Biochemist: The target is a CZB domain-containing protein from Campylobacter.

Target sequence: MNFSDKFSNLISEARSTNANAVDIASEAFVSLAKLDHIAFKLNGYKEIFAKSNKALADHFSCRLGKWLAGTGKERFGQSRSFLNINEPHQNVHENMNSAIQIASTEDVANKAMQHKIAEKCKTAEIASLRLFEVFKTMIAESHQAQTQQTQA

Starting minibinder: MEEEIEEIIKELEKLNKILKKKKSKEALEAYKAAIKDALEALKILLSKKKLEFIEKLEKIIKSMKEIFKDEPKDEKLDELEKEAKELKKKNQ

Structure prediction before any mutation:
């Protein structure tokens, strides 16, 4: 093995070590984002039942939204799944906030409005499950790409 | 909801094991925030498994303090442990 090959191997090892540290932080952040949106939905149900009309954060201003515009884009912007985050993420926030608004302004005895609230909550729950699946796929794609780089 | 929280606890246990092997300040900060959010979700949760989840989180926090015992004391980890113990006491 000549000097050039040895030097190239050392560079590859340094990059792999640094990438692993970023992967660990990114996986922890994904777990945080999941818990944030579980808590978001629970708070949404609380506000619906209270008829408070207290809007929760939109999908740009939460921790996930900020991460997607910054570090997340830097880490995962090359992933096919990264672009698939926005729609389910937005749907969780918008449908829960829509349900809060409807509950605060409508008569609870109104069956049509009760069904509309339930539809919004169901849509938010479906979007939440989709969001979590996109995260899972995105992490798996990142690990696959990283393994290929290390082996190359 | 219960299944989602259970999955997140499993993810935290996995990351705890990884952090024991390869420490990361960014992962520690995200981990502390995730534990805080889990505690907040558990305060709202109506479930037979609530106490079980609280106990698992308490163990996770203690393990994280042990992993980082040679680093400067982390006041947030102490706060999270106290919060978990208080929530456990209310639910016994």
């Amino acid at each position: 093995m000549n000097f050039s090959d040895k030097f190239s191997n050392l560079i590859s090892e340094a990059r792999s070590t640094n990438a692993n540290a970023v992967d660990i932080a990114s996986e922890a952040f994904v777990s945080l984002a999941k818990l944030d949106h579980i808590a978001f939905k629970l708070n949404g149900y609380k506000e619906i039942f209270a008829k408070s009309n207290k809007a929760l954060a939109d999908h740009f201003s939460c921790r996930l939204g900020k991460w997607l515009a910054g570090t997340g884009k830097e880490r995962f912007g090359q992933s096919r799944s990264f672009l698939n985050i926005n729609e389910p993420h937005q749907n969780v926030h918008e449908n829960m906030n829509s349900a809060i608004q409807i509950a605060s302004t409508e008569d609870v005895a109104n069956k049509a409005m009760q069904h509309k609230i339930a539809e919004k909550c169901k849509t938010a729950e479906i979007a939440s499950l989709r969001l979590f699946e996109v995260f899972k796929t995105m992490i798996a794609e990142s690990h696959q790409a990283q393994t290929q780089q290390t082996q190359a | 909801m219960e299944e989602e929280i259970e999955e997140i606890i499993k993810e935290l246990e996995k990351l705890n094991k990884i952090l024991k092997k390869k420490k990361s300040k960014e992962a520690l900060e995200a981990y502390k925030a995730a534990i805080k959010d889990a505690l907040e979700a558990l305060k709202i949760l109506l479930s037979k498994k609530k106490l079980e989840f609280i106990e698992k989180l308490e163990k996770i926090i203690k393990s994280m303090k042990e992993i980082f015992k040679d680093e400067p004391k982390d006041e947030k980890l102490d706060e999270l442990e106290k919060e978990a113990k208080e929530l456990k006491k209310k639910n016994q």

Structural biologist: The structures and binding changes here are all computed predictions, not experimental observations.

Biochemist: Is predicted binding preserved, improved or reduced with valine in place of the binder's Ile8?

Structural biologist: Improved. In the first helix, isoleucine rests against the target's Lys34 and Leu35. Valine keeps both and adds Ser31, so the smaller hydrophobic side chain may seat the helix more comfortably. This becomes the working design.

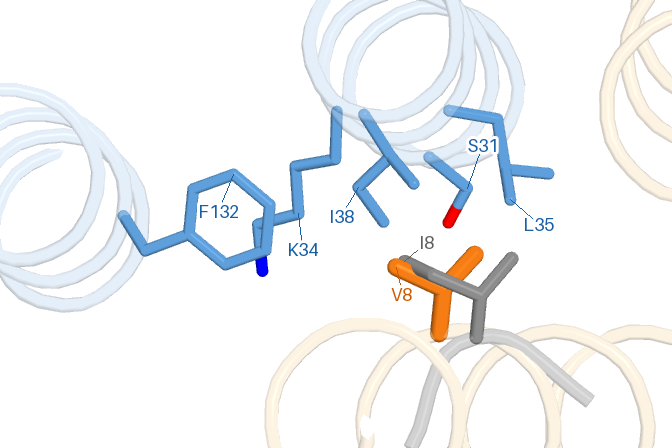
Valine (new, orange) in place of Ile8 (old, gray), with target Ser31, Lys34 and Leu35 (blue). Each close-up shows one of several predicted models, with close polar atoms joined by dashes; the text goes by what most predictions agree on, which may be fewer bonds.

Biochemist: Would tyrosine in place of Ala30, lysine in place of Ala33 and alanine in place of Asp37 be expected to raise or lower binding?

Structural biologist: Lower it, most likely. The binder docks differently, and these second-helix positions leave the target's Ala28, Leu32 and Leu35. Tyr30 meets target Phe3 and Arg63, while Ala37 moves to target Ala39 and Leu42. The salt bridge from Asp37 to Arg63 is gone, and Lys33 brings a like charge near that arginine. No single change can be blamed.

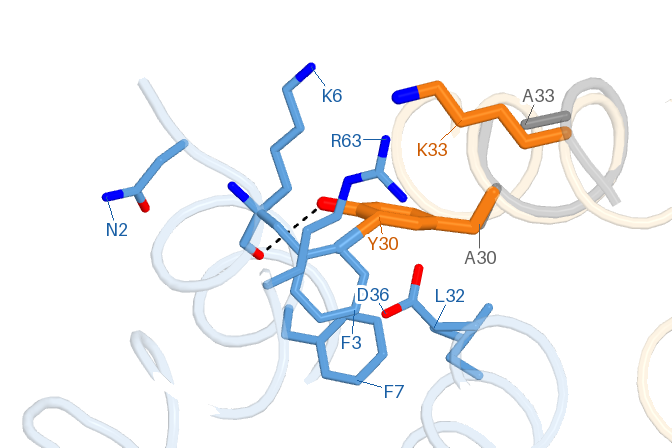
Tyrosine in place of Ala30 and lysine in place of Ala33 near target Phe3, Leu32 and Arg63, with the old binder laid onto the new pose.

Biochemist: Does valine in place of Ala33 alone reduce predicted binding?

Structural biologist: Yes, it does. Either residue touches the target's Leu32, but the binder's Ala41 loses contact with target Ala39. The extra bulk may push the second helix outward, so alanine stays.

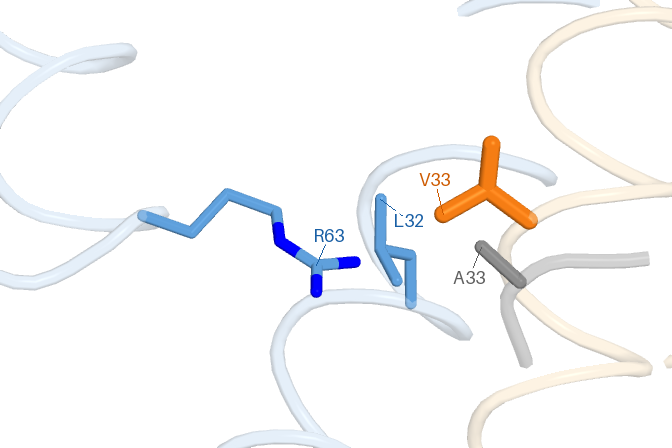
Valine in place of Ala33, with target Leu32 and Arg63.

Biochemist: With valine in place of Glu4 and aspartate in place of Ala41, is modelled binding preserved, improved or reduced?

Structural biologist: Greatly reduced, with no reliable docking. Glu4 normally forms a salt bridge with the target's Lys41, hydrogen-bonds to Ser128 and lies against Ile38, Leu129 and Phe132. Valine cannot make those polar bonds, and aspartate puts a charge where the binder meets target Ala39. Either could be costly.

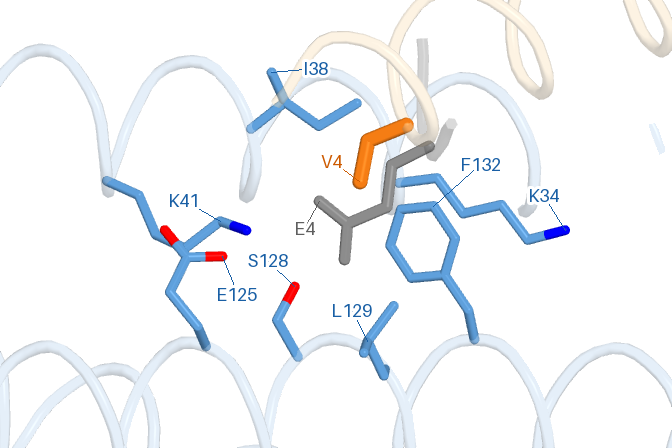
Valine in place of Glu4, laid onto the earlier pose, with target Lys41, Ser128 and Phe132.

Biochemist: Relative to the working design, should proline in place of Met1 raise or lower binding?

Structural biologist: Lower it, most likely. The terminal methionine lies across the target's Ile38, Lys41 and Leu42. Proline only grazes Ile38 and Leu42, and the binder's Glu4 loses target Leu129. The patch seems to need methionine's reach.

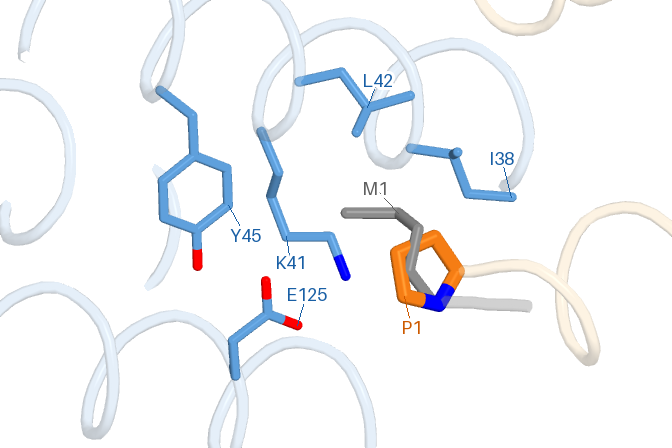
Proline in place of Met1, with target Ile38, Lys41 and Leu42.

Biochemist: Do aspartate in place of Glu26 and valine in place of Ala38 reduce computed binding?

Structural biologist: Yes, sharply, and the binder's placement becomes uncertain. In the working design, Glu26 touches the target's Ala25 and Ala38 touches its Leu35. A shorter acid might fall short, or valine might crowd the leucine; this mutant cannot separate the two.

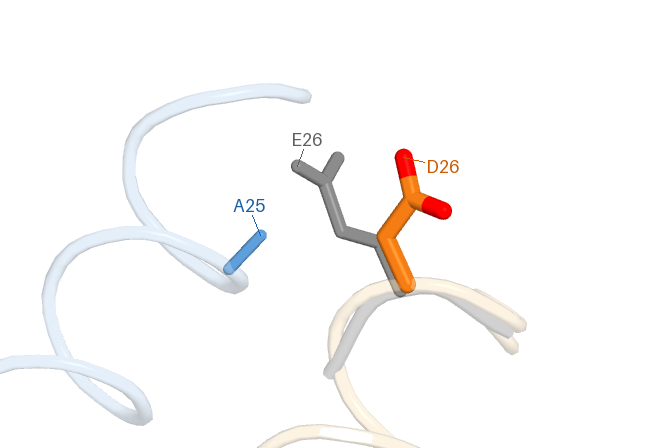
Aspartate in place of Glu26, laid onto the earlier pose, with target Ala25.

Biochemist: Is predicted binding preserved, improved or reduced by phenylalanine in place of Glu11, glutamine in place of Leu19 and leucine in place of Lys22?

Structural biologist: Much reduced, and no dependable pose emerges. Glu11 hydrogen-bonds to the target's Ser31 and pairs with its Lys34, neither of which phenylalanine can do. That is a plausible cause, but the mutant also replaces both Leu19 and Lys22, which touch target Ile24.

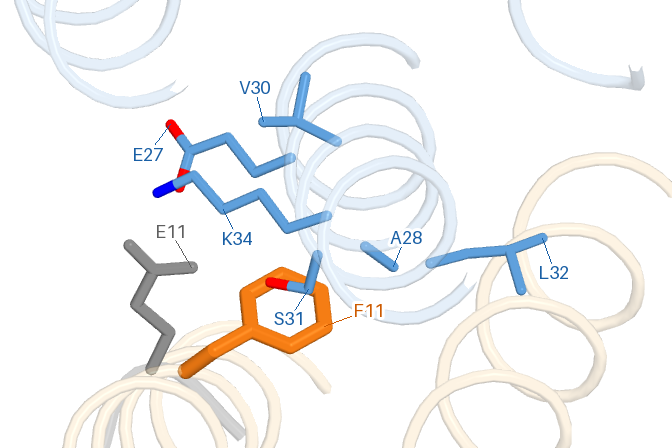
Phenylalanine in place of Glu11, laid onto the earlier pose, with target Ser31 and Lys34.

Biochemist: Would you expect histidine in place of Leu15, phenylalanine in place of Glu26 and tyrosine in place of Ala33 to raise or lower binding?

Structural biologist: Lower it, most likely. Leu15 covers the target's Glu27 and Ala28; histidine hydrogen-bonds to the former but loses the latter. Phe26 leaves target Ala25 for Leu10, Glu13 and Ala14, and Tyr33 adds target Phe3 to Leu32. The new contacts apparently fail to repay what is lost.

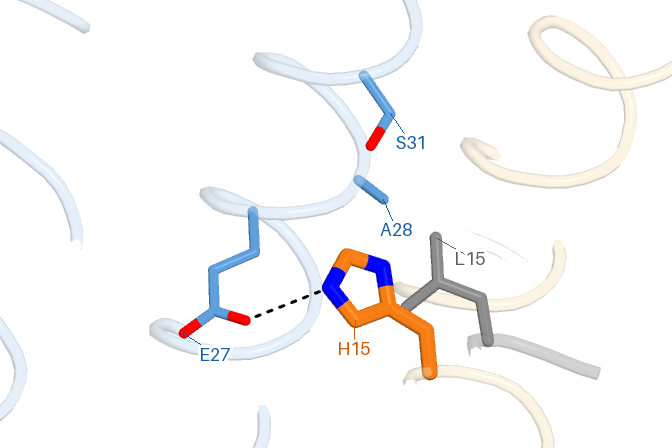
Histidine in place of Leu15, with target Glu27, Ala28 and Ser31.

Biochemist: Does alanine in place of Leu19 reduce modelled binding?

Structural biologist: Yes, it does. Leucine only brushes the target's Ile24, and alanine makes no lasting contact. Even that light hydrophobic touch may count, or leucine may support the binder's own fold.

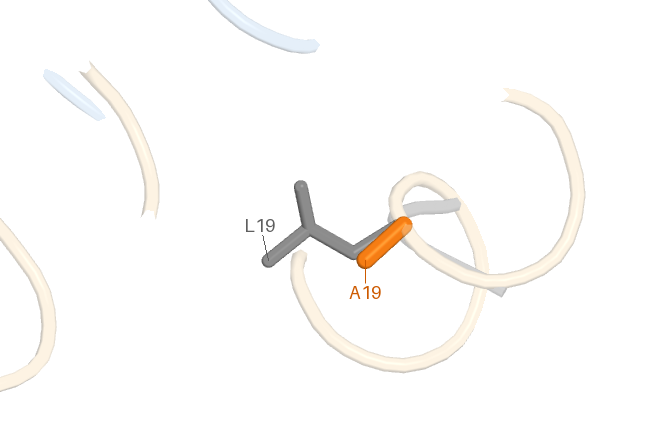
Alanine in place of Leu19, with the old binder laid onto the new pose and no target residue close enough to draw.

Biochemist: Take glutamine in place of Val8, histidine in place of Leu15 and phenylalanine in place of Ser24. Is predicted binding preserved, improved or reduced?

Structural biologist: Reduced, and the docking is uncertain. Polar groups replace the hydrophobic side chains facing the target's Leu35 and Ala28, and a large ring replaces a loop serine that skims its Ala25. Any of these could contribute.

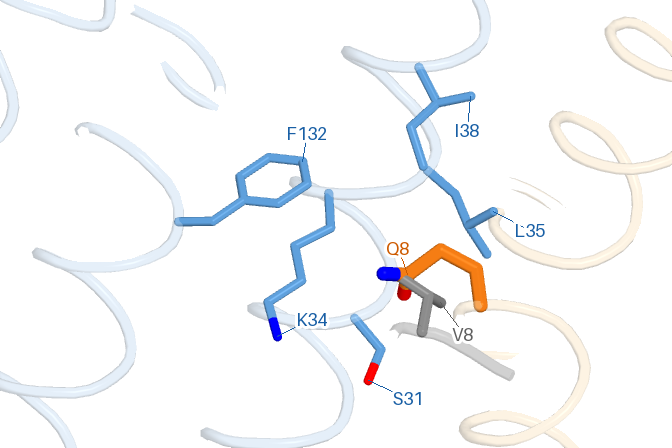
Glutamine in place of Val8, with target Ser31, Lys34 and Leu35.

Biochemist: Would phenylalanine in place of Glu26, by itself, be expected to raise or lower binding?

Structural biologist: Lower it, most likely by a lot, with no trustworthy pose. Glutamate's modest contact with the target's Ala25 doesn't explain so large an effect.

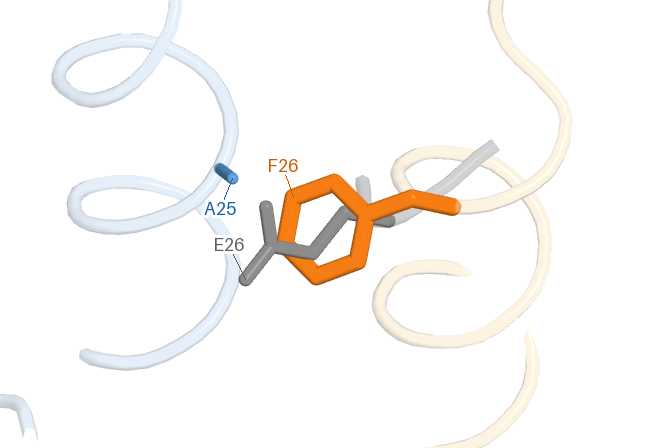
Phenylalanine in place of Glu26, laid onto the earlier pose, with target Ala25.

Biochemist: Do lysine in place of Ile18, leucine in place of Asp37 and isoleucine in place of Leu77 reduce predicted binding?

Structural biologist: No, they increase it. Lys18 keeps the contact with the target's Ile24 and adds a salt bridge to its Glu27. Leu37 gives up the bridge to target Arg63, but lies against Leu35 and Asp36 without aspartate's repulsion from Asp36. Position 77, in the fourth helix, has no steady contact either way. The credit can't be divided, and all three enter the working design.

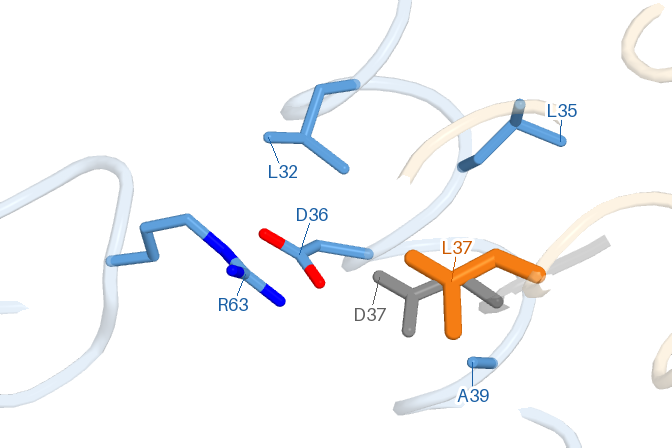
Leucine in place of Asp37, with target Leu35, Asp36 and Arg63.

Biochemist: Is computed binding preserved, improved or reduced with isoleucine in place of Glu26 and tyrosine in place of Leu37?

Structural biologist: Strongly reduced. Ile26 trades the target's Ala25 for Phe29. Tyr37 keeps target Leu35 and Asp36, adds Leu32 and hydrogen-bonds to Arg63. Those contacts look useful, so losing Glu26 may be the problem, though tyrosine isn't cleared.

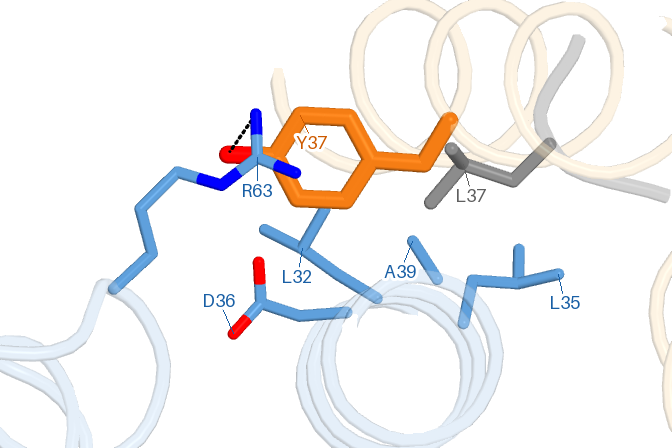
Tyrosine in place of Leu37, with target Leu32, Leu35, Asp36 and Arg63.

Biochemist: Should methionine in place of Glu79 raise or lower binding?

Structural biologist: Lower it, most likely by a wide margin. Neither side chain keeps contact with the target from the fourth helix, yet the pose shifts: the binder's Val8, Glu26 and Ala27 lose target Leu35, Ala25 and Ile24, respectively, while other contacts form. Why this change moves the binder is unclear.

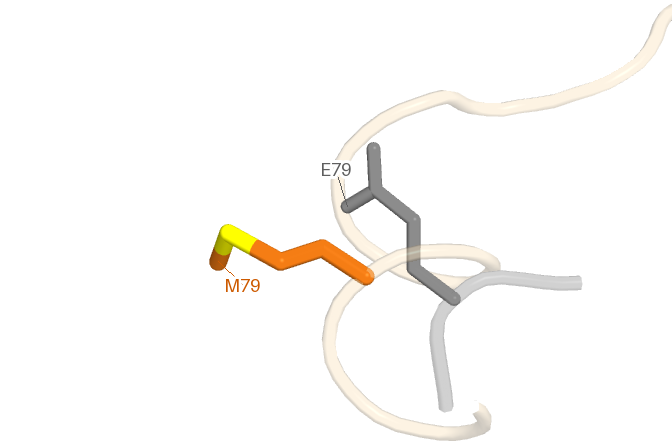
Methionine in place of Glu79, with the old binder laid onto the new pose and no target residue close enough to draw.

Biochemist: Does arginine in place of Val8 reduce predicted binding?

Structural biologist: Yes, severely, leaving no reliable pose. Valine nestles against the target's Lys34, Leu35 and Phe132. Arginine probably is too long for that largely hydrophobic spot, and would bring a positive charge beside the lysine.

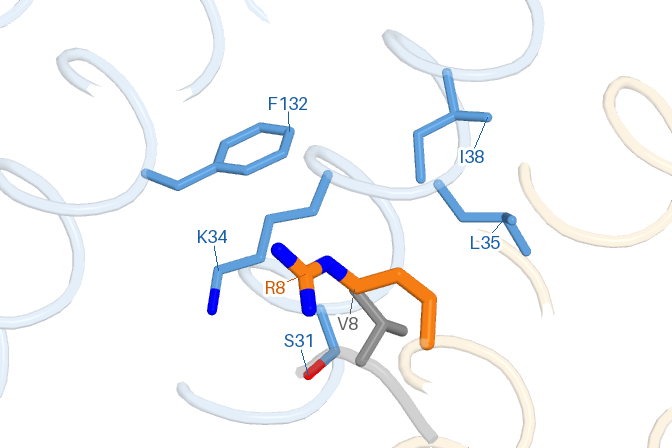
Arginine in place of Val8, with target Lys34, Leu35 and Phe132.

Biochemist: With asparagine in place of Lys22, leucine in place of Glu26 and tyrosine in place of Leu37, is modelled binding preserved, improved or reduced?

Structural biologist: Greatly reduced. Lys22 rests on the target's Ile24, whereas asparagine only skims Asn20, Ala21 and Ile24. Leu26 retains target Ala25, and Tyr37 again hydrogen-bonds to target Arg63. Glutamate is also missing again, so tyrosine's own effect remains unknown.

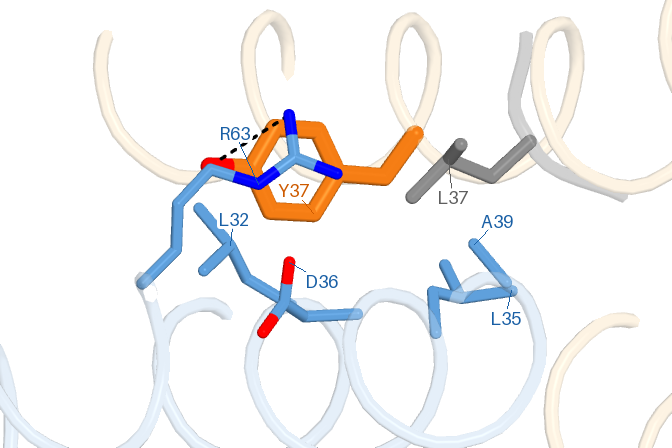
Tyrosine in place of Leu37, with target Leu32, Asp36 and Arg63.

Biochemist: Would isoleucine in place of Leu15 and tyrosine in place of Ala30 be expected to raise or lower binding?

Structural biologist: Raise it, most likely by a lot. Ile15 keeps the target's Glu27 and Ala28. Alanine at 30 reaches only target Ala28, while tyrosine extends over Phe29 and Leu32 too. Covering that hydrophobic surface is a plausible reason, though neither change is isolated, and Tyr30 fares poorly earlier with different companions and another pose. Both join the working design.

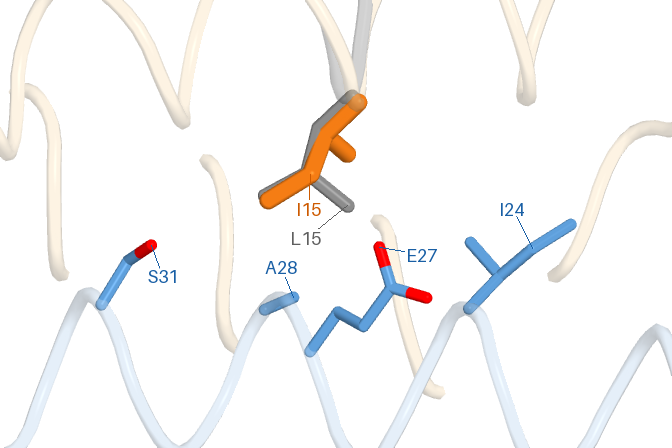
Isoleucine in place of Leu15, with target Ile24, Glu27 and Ala28.

Biochemist: Do valine in place of Ile15, tyrosine in place of Lys22 and tyrosine in place of Glu26 reduce predicted binding?

Structural biologist: Yes, they do. Val15 loses the target's Ala28, and position 22 moves from target Thr17 to Asn20 and Ile24. Glu26 has a salt bridge to target Arg75 in the working design, whereas tyrosine merely grazes Ala25. The binder's Tyr30 also loses target Leu32. Several losses may add up.

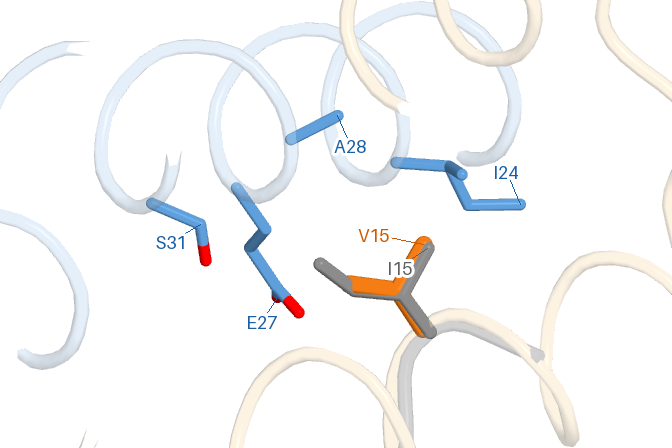
Valine in place of Ile15, with target Glu27 and Ala28.

Biochemist: Which design is best overall?

Structural biologist: The one carrying Val8, Ile15, Lys18, Tyr30, Leu37 and Ile77. Its predicted binding is far better than the starting design's, with a confidently modelled interface.

Final sequence: MEEEIEEVIKELEKINKKLKKKKSKEALEYYKAAIKLALEALKILLSKKKLEFIEKLEKIIKSMKEIFKDEPKDEKIDELEKEAKELKKKNQ

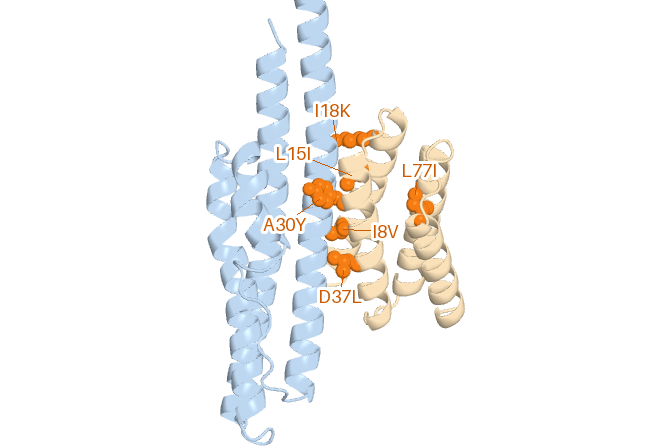
The final complex, with the target pale blue, the binder pale orange and side chains differing from the start as orange spheres.

Biochemist: What does this target want from a binder?

Structural biologist: The predictions favor two helices laid along the target's surface from Ile24 to Leu42, with hydrophobic side chains sized to fit. The binder's Met1 reaches target Ile38 and Leu42, compact Val8 meets Leu35, Ile15 and Tyr30 cover Ala28, and Leu19 touches Ile24. Small Ala33 faces target Leu32, and uncharged Leu37 sits beside its Asp36.

They also favor complementary charges: binder Glu4 with target Lys41, Glu7 and Glu11 with Lys34, Lys18 with Glu27, and Glu26 with Arg75. Many of these preferences rest on combined changes or contacts alone.

The clearest things to avoid are arginine at binder position 8, proline at 1, valine at 33, alanine at 19 and methionine at 79, even though that last site lies off the interface. Glu26 is best kept too, since every mutant replacing it is predicted to bind less well.